Minibinder design against interleukin-1 receptor type 2-like from Euacanthomorphacea

Target sequence: MKLTRVFTALGSFCFLLSPASTGSQEESPEIIGPDRIQLKARPGKRLVLHCKAYPKCEDDQTLIYWLVNGSFPEDTFTNGRVAETKESTSEGGTILQRSLVLKNVTSEDLRSTFICVVTNPVGIAQKHITLKATIRKRLTERHCSNKV

Starting binder: DEEEEFEEFLEEVNLALEKIQKKYKAKSKGKSSKSALKKIMAAVLQQRFEGFSEDYMEEFEEFLKALQ

A model of the two together, with the target as the first chain:
């Protein structure tokens, strides 16, 4: 039972701050796609995690960023193995995007949760990604032995 | 034991809020608003707070006041 405090305070402020603008900043942001997914990943290979969202608030008041197990990637992966891309927009600013690049997937990553967070003054949205190793090697051992 | 978890949570939250403030300043160059930043920080805090009983609500509200 925690209805009262979380929703009322946040919803009112974004709405009140811009009475003359459009009415669109009255909502929490919306991440495109399911909010919890498991992706297949090949150990040792590069992987890019995508996050796209509708900011649903005016101007540049919306943040989009990644966490790995609750921590910021720039603090945990100082060597840059796991790093955010530059934020971008599409559709004339209606879709906000930021990806997370894993230069090579490690066993630690297979036990991690990657979280995309999008927040504006009204609210917050999160997308949780976990990884599952693909156990199938590439077909192989392809020796280039096209002999057969 | 919940009280110790809550104090550790508040320490983690302080670090996260510093990072969020930095990200907001970088995003909102020329449009920086203390009011919008406080709302963003409050939203982040309240979402992370959900794992604790409502008996900690007063301490949480005091923590939010100290951020101002």
């Amino acid at each position: 039972m925690k209805l009262t405090r979380v929703f009322t305070a946040l919803g009112s402020f974004c709405f009140l701050l811009s009475p003359a603008s459009t009415g669109s900043q009255e909502e929490s942001p919306e991440i495109i796609g399911p909010d919890r997914i498991q992706l297949k990943a090949r150990p040792g290979k590069r992987l890019v995690l995508h996050c796209k969202a509708y900011p649903k608030c005016e101007d540049d008041q919306t943040l989009i960023y990644w966490l790995v197990n609750g921590s910021f990637p720039e603090d945990t992966f100082t060597n840059g193995r796991v790093a955010e891309t530059k934020e971008s927009t599409s559709e004339g600013g209606t879709i906000l995007q930021r990806s997370l690049v894993l230069k090579n997937v490690t066993s630690e990553d297979l036990r991690s949760t990657f979280i995309c967070v999008v927040t504006n003054p009204v609210g917050i949205a999160q997308k949780h990604i976990t990884l599952k190793a693909t156990i199938r090697k590439r077909l192989t051992e392809r020796h280039c032995s096209n002999k057969v | 034991d919940e009280e110790e978890e809550f104090e550790e949570f508040l320490e983690e939250v302080n670090l996260a809020l510093e990072k969020i403030q930095k990200k907001y300043k970088a995003k909102s160059k020329g449009k920086s608003s203390k009011s919008a930043l406080k709302k963003i920080m409050a939203a982040v805090l309240q979402q992370r707070f959900e794992g604790f009983s409502e008996d900690y609500m007063e301490e949480f509200e005091e923590f939010l006041k100290a951020l101002q």

Every structure and binding outcome described here was predicted by computation rather than measured.

1. The first candidate carried E50D in helix 2, and predicted affinity stayed about the same. Binder Glu50 had only grazed target Lys2, and the shorter aspartate found no lasting partner. The binder shifted, bringing its Phe6 and Leu10 against target Arg5, but the starting design remained the current lead.

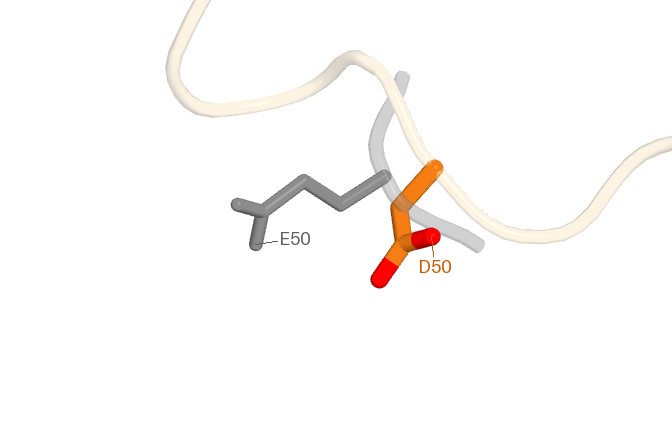
E50D, with the old binder laid onto the new pose, the old side chain gray and the new one orange; target residues, otherwise blue, are too distant to appear. In every panel, a dashed line is a polar contact in that particular model; the discussion ignores those that don't recur across predictions.

2. Y24W, in helix 1, made little difference in silico. Binder Tyr24 had rested on target Leu63, whereas the larger tryptophan lay against Gln61. As the binder moved, its Ile40 reached target Thr119 and its Lys27 left target Leu63. The exchange was apparently even, and the mutation was not kept.

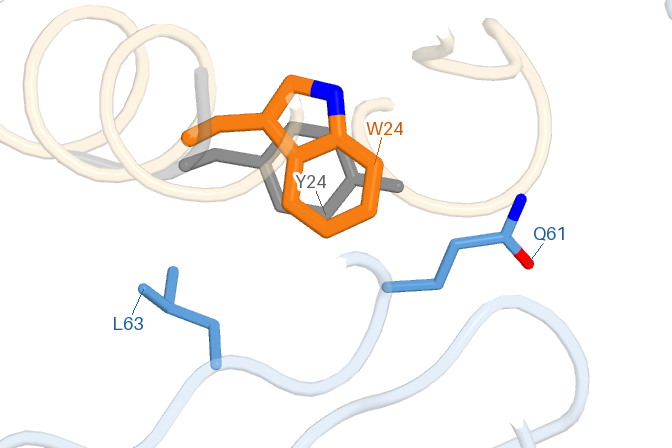
Y24W with target Gln61 and Leu63, the old binder laid onto the new pose.

3. With I40R and E50S, both in helix 2, the modelled interaction became far weaker. Binder Ile40 had sat against target Asn120 and Pro121, and the mutant could not be placed reliably. A long, charged arginine plausibly suited that loop poorly, and position 50 had little contact to lose, but the effects were not separated. Both mutations were dropped.

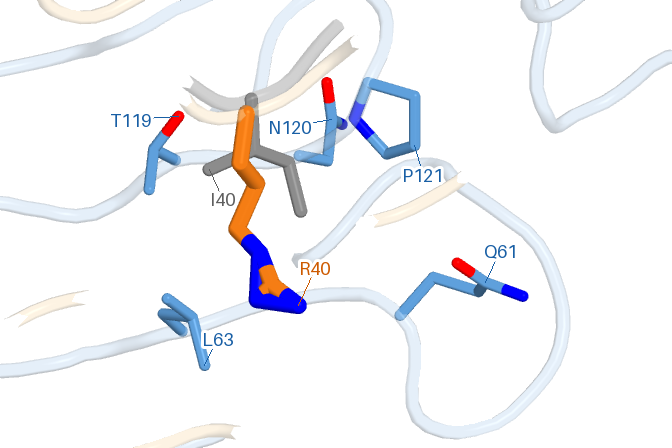
I40R laid onto the earlier design's pose, with target Gln61, Leu63, Thr119, Asn120 and Pro121.

4. The helix 1 mutation I20E sharply decreased predicted affinity and was discarded. Binder Ile20 had leaned on target Tyr65, and with glutamate no dependable binding arrangement emerged. Burying a carboxylate strips away its water, so the likely problem was an unpaired charge against a largely nonpolar surface.

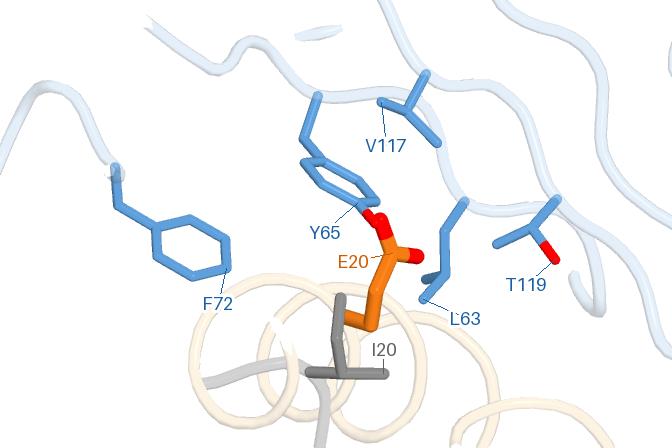
I20E laid onto the earlier design's pose, with target Leu63, Tyr65, Phe72, Val117 and Thr119.

5. K19N, also in helix 1, made the candidate less likely to bind, by the model. Binder Lys19 had lain against target Phe72 while forming salt bridges with Glu74 and Asp75. Short, neutral asparagine could probably fill neither role, although the mutant's placement was too uncertain to show this. Lysine was retained.

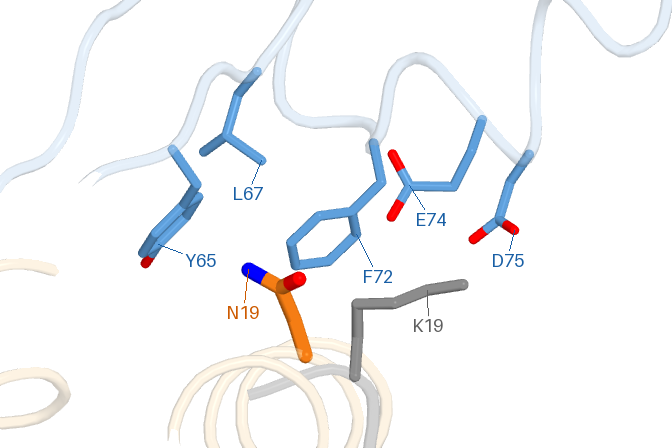
K19N laid onto the earlier design's pose, with target Tyr65, Leu67, Phe72, Glu74 and Asp75.

6. Pairing A16S in helix 1 with Q47F in helix 2 was computed to be roughly neutral. Binder Ser16 only brushed target Phe72, where alanine had fitted closely, while Phe47 kept the contact with target Ile124 and added Gln126. The binder also shifted its Ile40 onto target Thr119. Gains and losses may have cancelled, and neither mutation was kept.

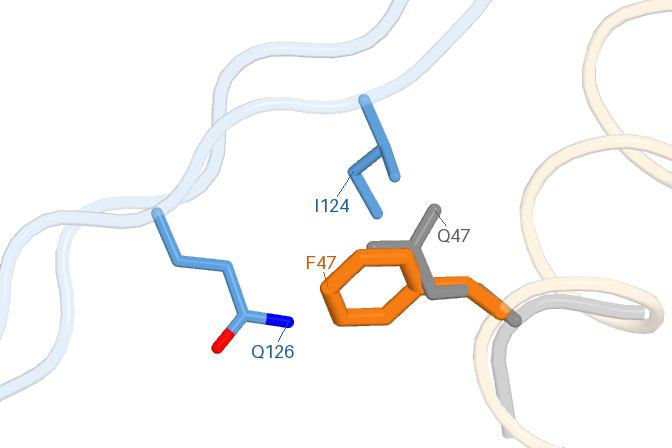
Q47F with target Ile124 and Gln126, the old binder laid onto the new pose.

7. K23R in helix 1 came with A43N in helix 2, and predicted affinity increased greatly. Binder Arg23 preserved lysine's contacts with target Tyr65 and Phe72 and its salt bridges to Glu74 and Glu84, though it lay near the like charge of Arg98. Binder Ala43 had lacked a stable partner, but Asn43 hydrogen-bonded to target Thr119 and the backbone of Asn120 and Gly123, and nestled against Gly123 and Ile124. An amide can both donate and accept hydrogen bonds, which suits exposed backbone. The binder also shifted onto target Arg5 and Val6. Asn43 seemed the likelier source of the gain, although it was not tested alone. This candidate became the current lead.

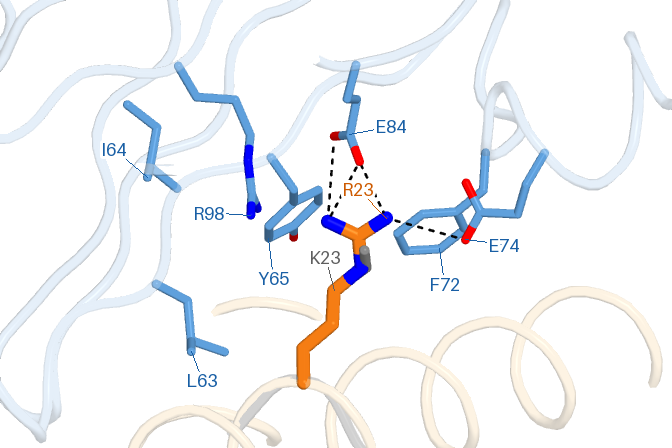
K23R with target Leu63, Tyr65, Phe72, Glu74, Glu84 and Arg98, the old binder laid onto the new pose.

8. A candidate with K39N and Q47A, both in helix 2, roughly matched the current lead in silico. Binder Asn39 still met target Pro121, and Ala47 still touched Ile124 but lost the contact and hydrogen bond with Gln126. In a shifted arrangement, binder Tyr24 hydrogen-bonded to target Gln61 and binder Ala36 reached Pro121, while binder Phe6 and Leu10 lost contacts near the target's N-terminus. These changes may have balanced out, and the pair was not adopted.

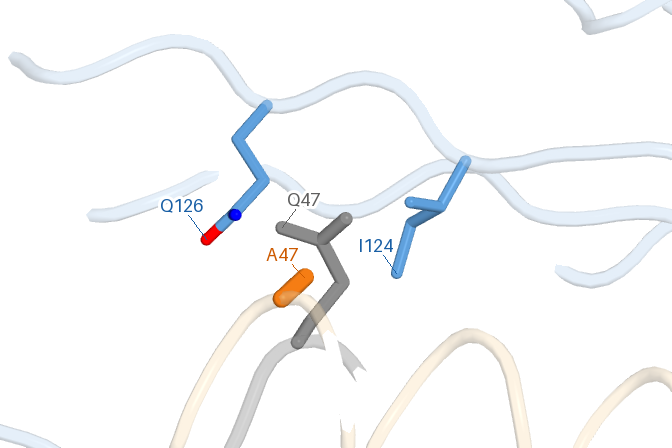
Q47A with target Ile124 and Gln126, the old binder laid onto the new pose.

9. K27Y in helix 1 together with E59D in helix 3 was computed to be highly unfavorable. Binder Lys27 had formed a salt bridge with target Glu87 and hydrogen bonds to the backbone of Asp59 and Thr62. Binder Glu59 had paired with target Arg5. Tyrosine lacks the positive charge and aspartate has less reach, so either could explain why no reliable complex was predicted. Both were rejected.

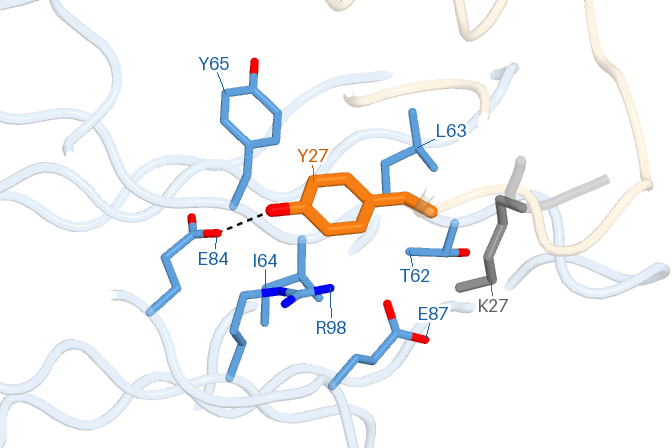
K27Y with target Thr62, Leu63, Ile64, Tyr65, Glu84, Glu87 and Arg98.

10. After R23K and Y24F in helix 1, the modelled interaction was about as strong as before. Binder Lys23 held target Tyr65, Phe72 and Glu74 and gained Leu63, but lacked the bridge to Glu84. Binder Phe24 merely skimmed target Leu63, on which tyrosine had rested. Tolerance of this reversion suggested that Asn43 mattered more than Arg23 in candidate 7. The current lead stood.

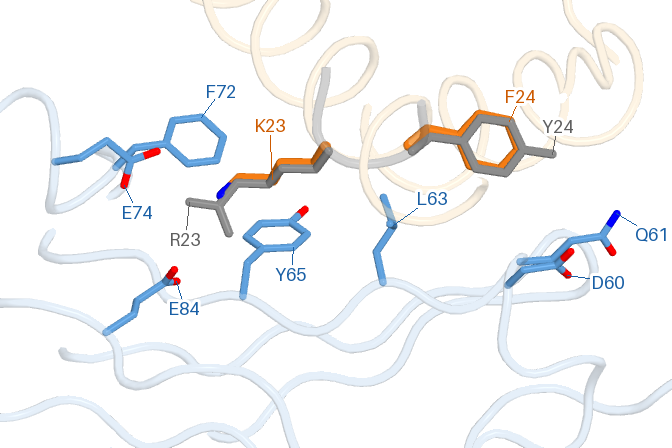
R23K and Y24F with target Asp60, Gln61, Leu63, Tyr65, Phe72, Glu74 and Glu84.

11. I20V, in helix 1, left predicted affinity essentially unchanged and was not kept. The smaller valine lost target Leu63 but stayed against Tyr65. Set beside I20E, this suggested that nonpolar character mattered more than exact size at binder position 20.

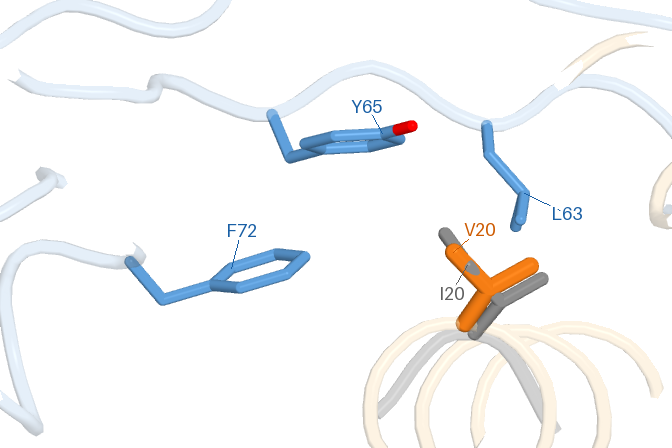
I20V with target Leu63, Tyr65 and Phe72.

12. With K38Y in helix 2 and E59T in helix 3, the candidate was about as likely to bind, by the model. Binder Tyr38 stayed on target Leu16 and traded a hydrogen bond to Ser18 for contact with Phe15. Binder Thr59 gave up the salt bridge to target Arg5, and helix 1 lost contacts with target Leu10 and Phe13. That bridge thus looked dispensable, pointing tentatively to K27Y as the trouble in candidate 9. Neither mutation was carried forward.

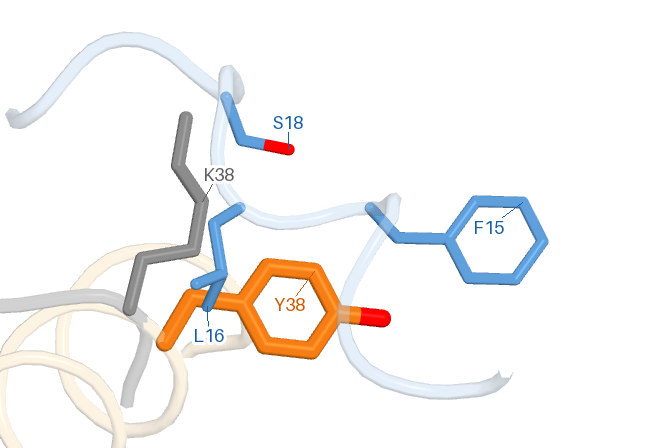
K38Y with target Phe15, Leu16 and Ser18.

13. The candidate bearing N43S and Q47N in helix 2 underperformed the current lead by a wide margin in silico. Binder Asn47 still touched target Ile124 and hydrogen-bonded to Gln126. Binder Ser43, however, lost the hydrogen bonds to target Thr119, Asn120 and Gly123, probably because serine was too short, and this was the likelier cause. New contacts with target Ser18 and Ala20 did not compensate, and the pair was dropped.

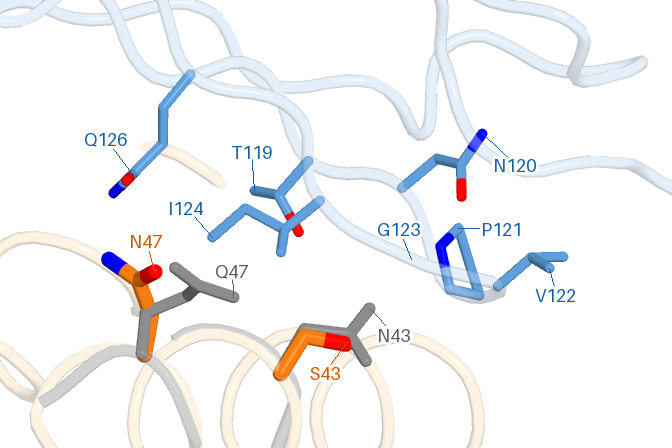
N43S and Q47N with target Thr119 through Ile124 and Gln126.

14. K39N alone, in helix 2, had no appreciable effect on predicted affinity. Asparagine lay against target Pro121 as lysine had, so this contact apparently needed no positive charge. The current lead kept Lys39.

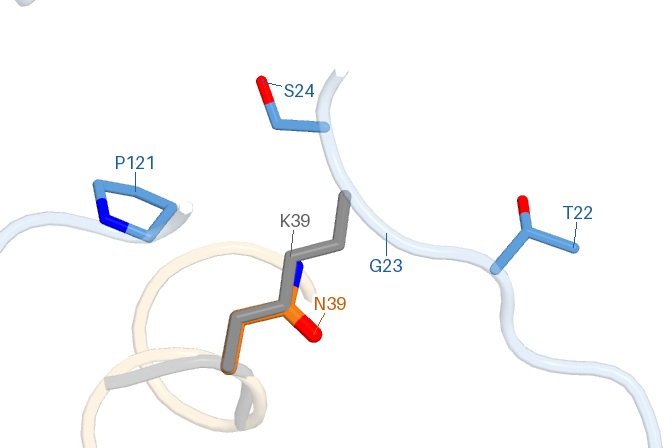
K39N with target Thr22, Gly23, Ser24 and Pro121.

15. F63L, in helix 3, made the modelled interaction stronger. Binder Phe63 had pressed against target Val6, Phe7, Leu10 and Leu17, yet the leucine had no persistent target contact. The binder shifted, its Ala36 gaining target Pro121 while its Leu10 and Val13 lost contacts with the target's N-terminal stretch. The contacts did not readily explain the improvement. This candidate became the current lead.

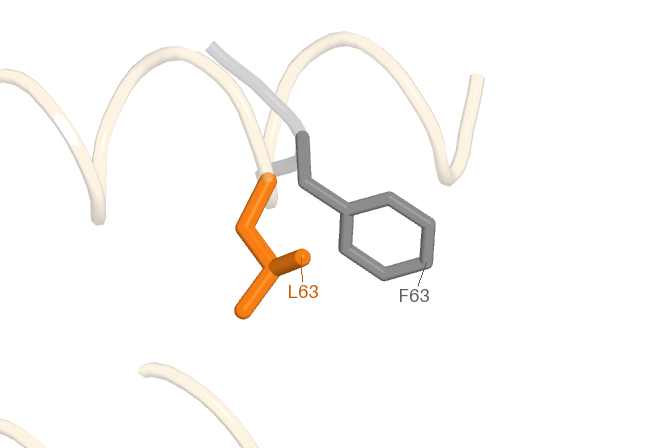
F63L, the old binder laid onto the new pose, with no target residue near enough to draw.

16. K22E, in helix 1, was computed to be neither favorable nor unfavorable. Although the binder shifted, neither lysine nor glutamate engaged the target consistently, which probably explained why the charge reversal was tolerated. It was not retained.

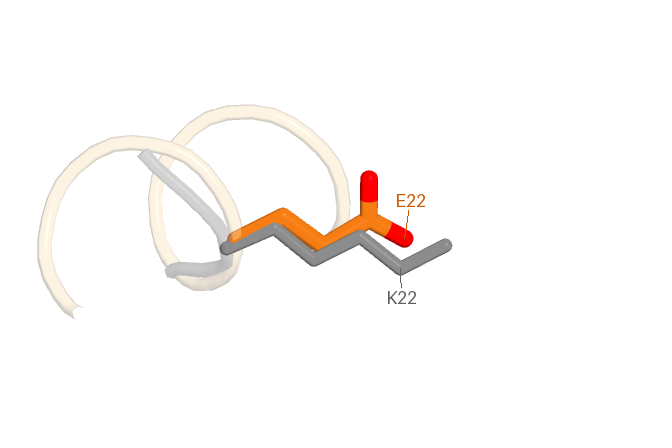
K22E, with no target residue near enough to draw.

The best design overall was candidate 15, which carried K23R, A43N and F63L. It far outperformed the starting binder in silico, and its interface was predicted with confidence.

Final binder: DEEEEFEEFLEEVNLALEKIQKRYKAKSKGKSSKSALKKIMANVLQQRFEGFSEDYMEEFEELLKALQ

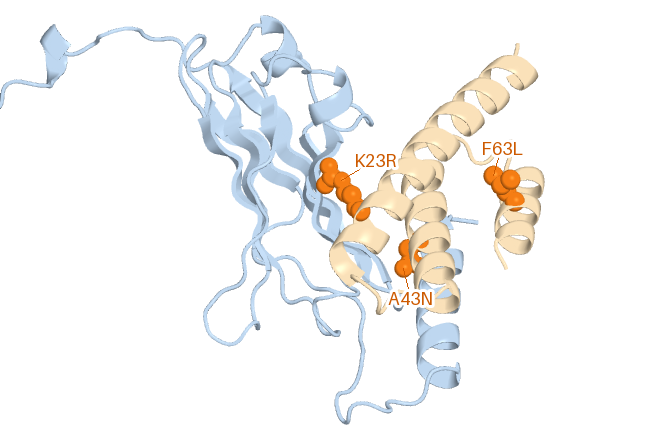
The final complex, with the target pale blue, the binder pale orange and the side chains that differ from the start as orange spheres.

On binder helix 1, the predictions favored long, positively charged side chains around a nonpolar one. Lys19 and either arginine or lysine at 23 covered target Phe72 and reached the acidic patch of Glu74, Asp75 and Glu84, while binder Lys27 engaged target Glu87 and nearby loop backbone. Binder position 20 suited isoleucine or valine against target Tyr65.

On helix 2, the predictions favored Ile40 against target Asn120 and Pro121, and asparagine at 43 to hydrogen-bond with target Thr119 and the adjoining backbone. Those preferences, like that for Lys27, were inferred from paired mutations. Binder positions 22, 24, 39 and 47 tolerated substitution, and leucine was preferred to phenylalanine at 63 for unclear reasons. By the model, the changes to avoid were a negative charge at 20, a short neutral residue at 19 and, less certainly, an aromatic ring at 27, arginine at 40 or a shorter side chain at 43.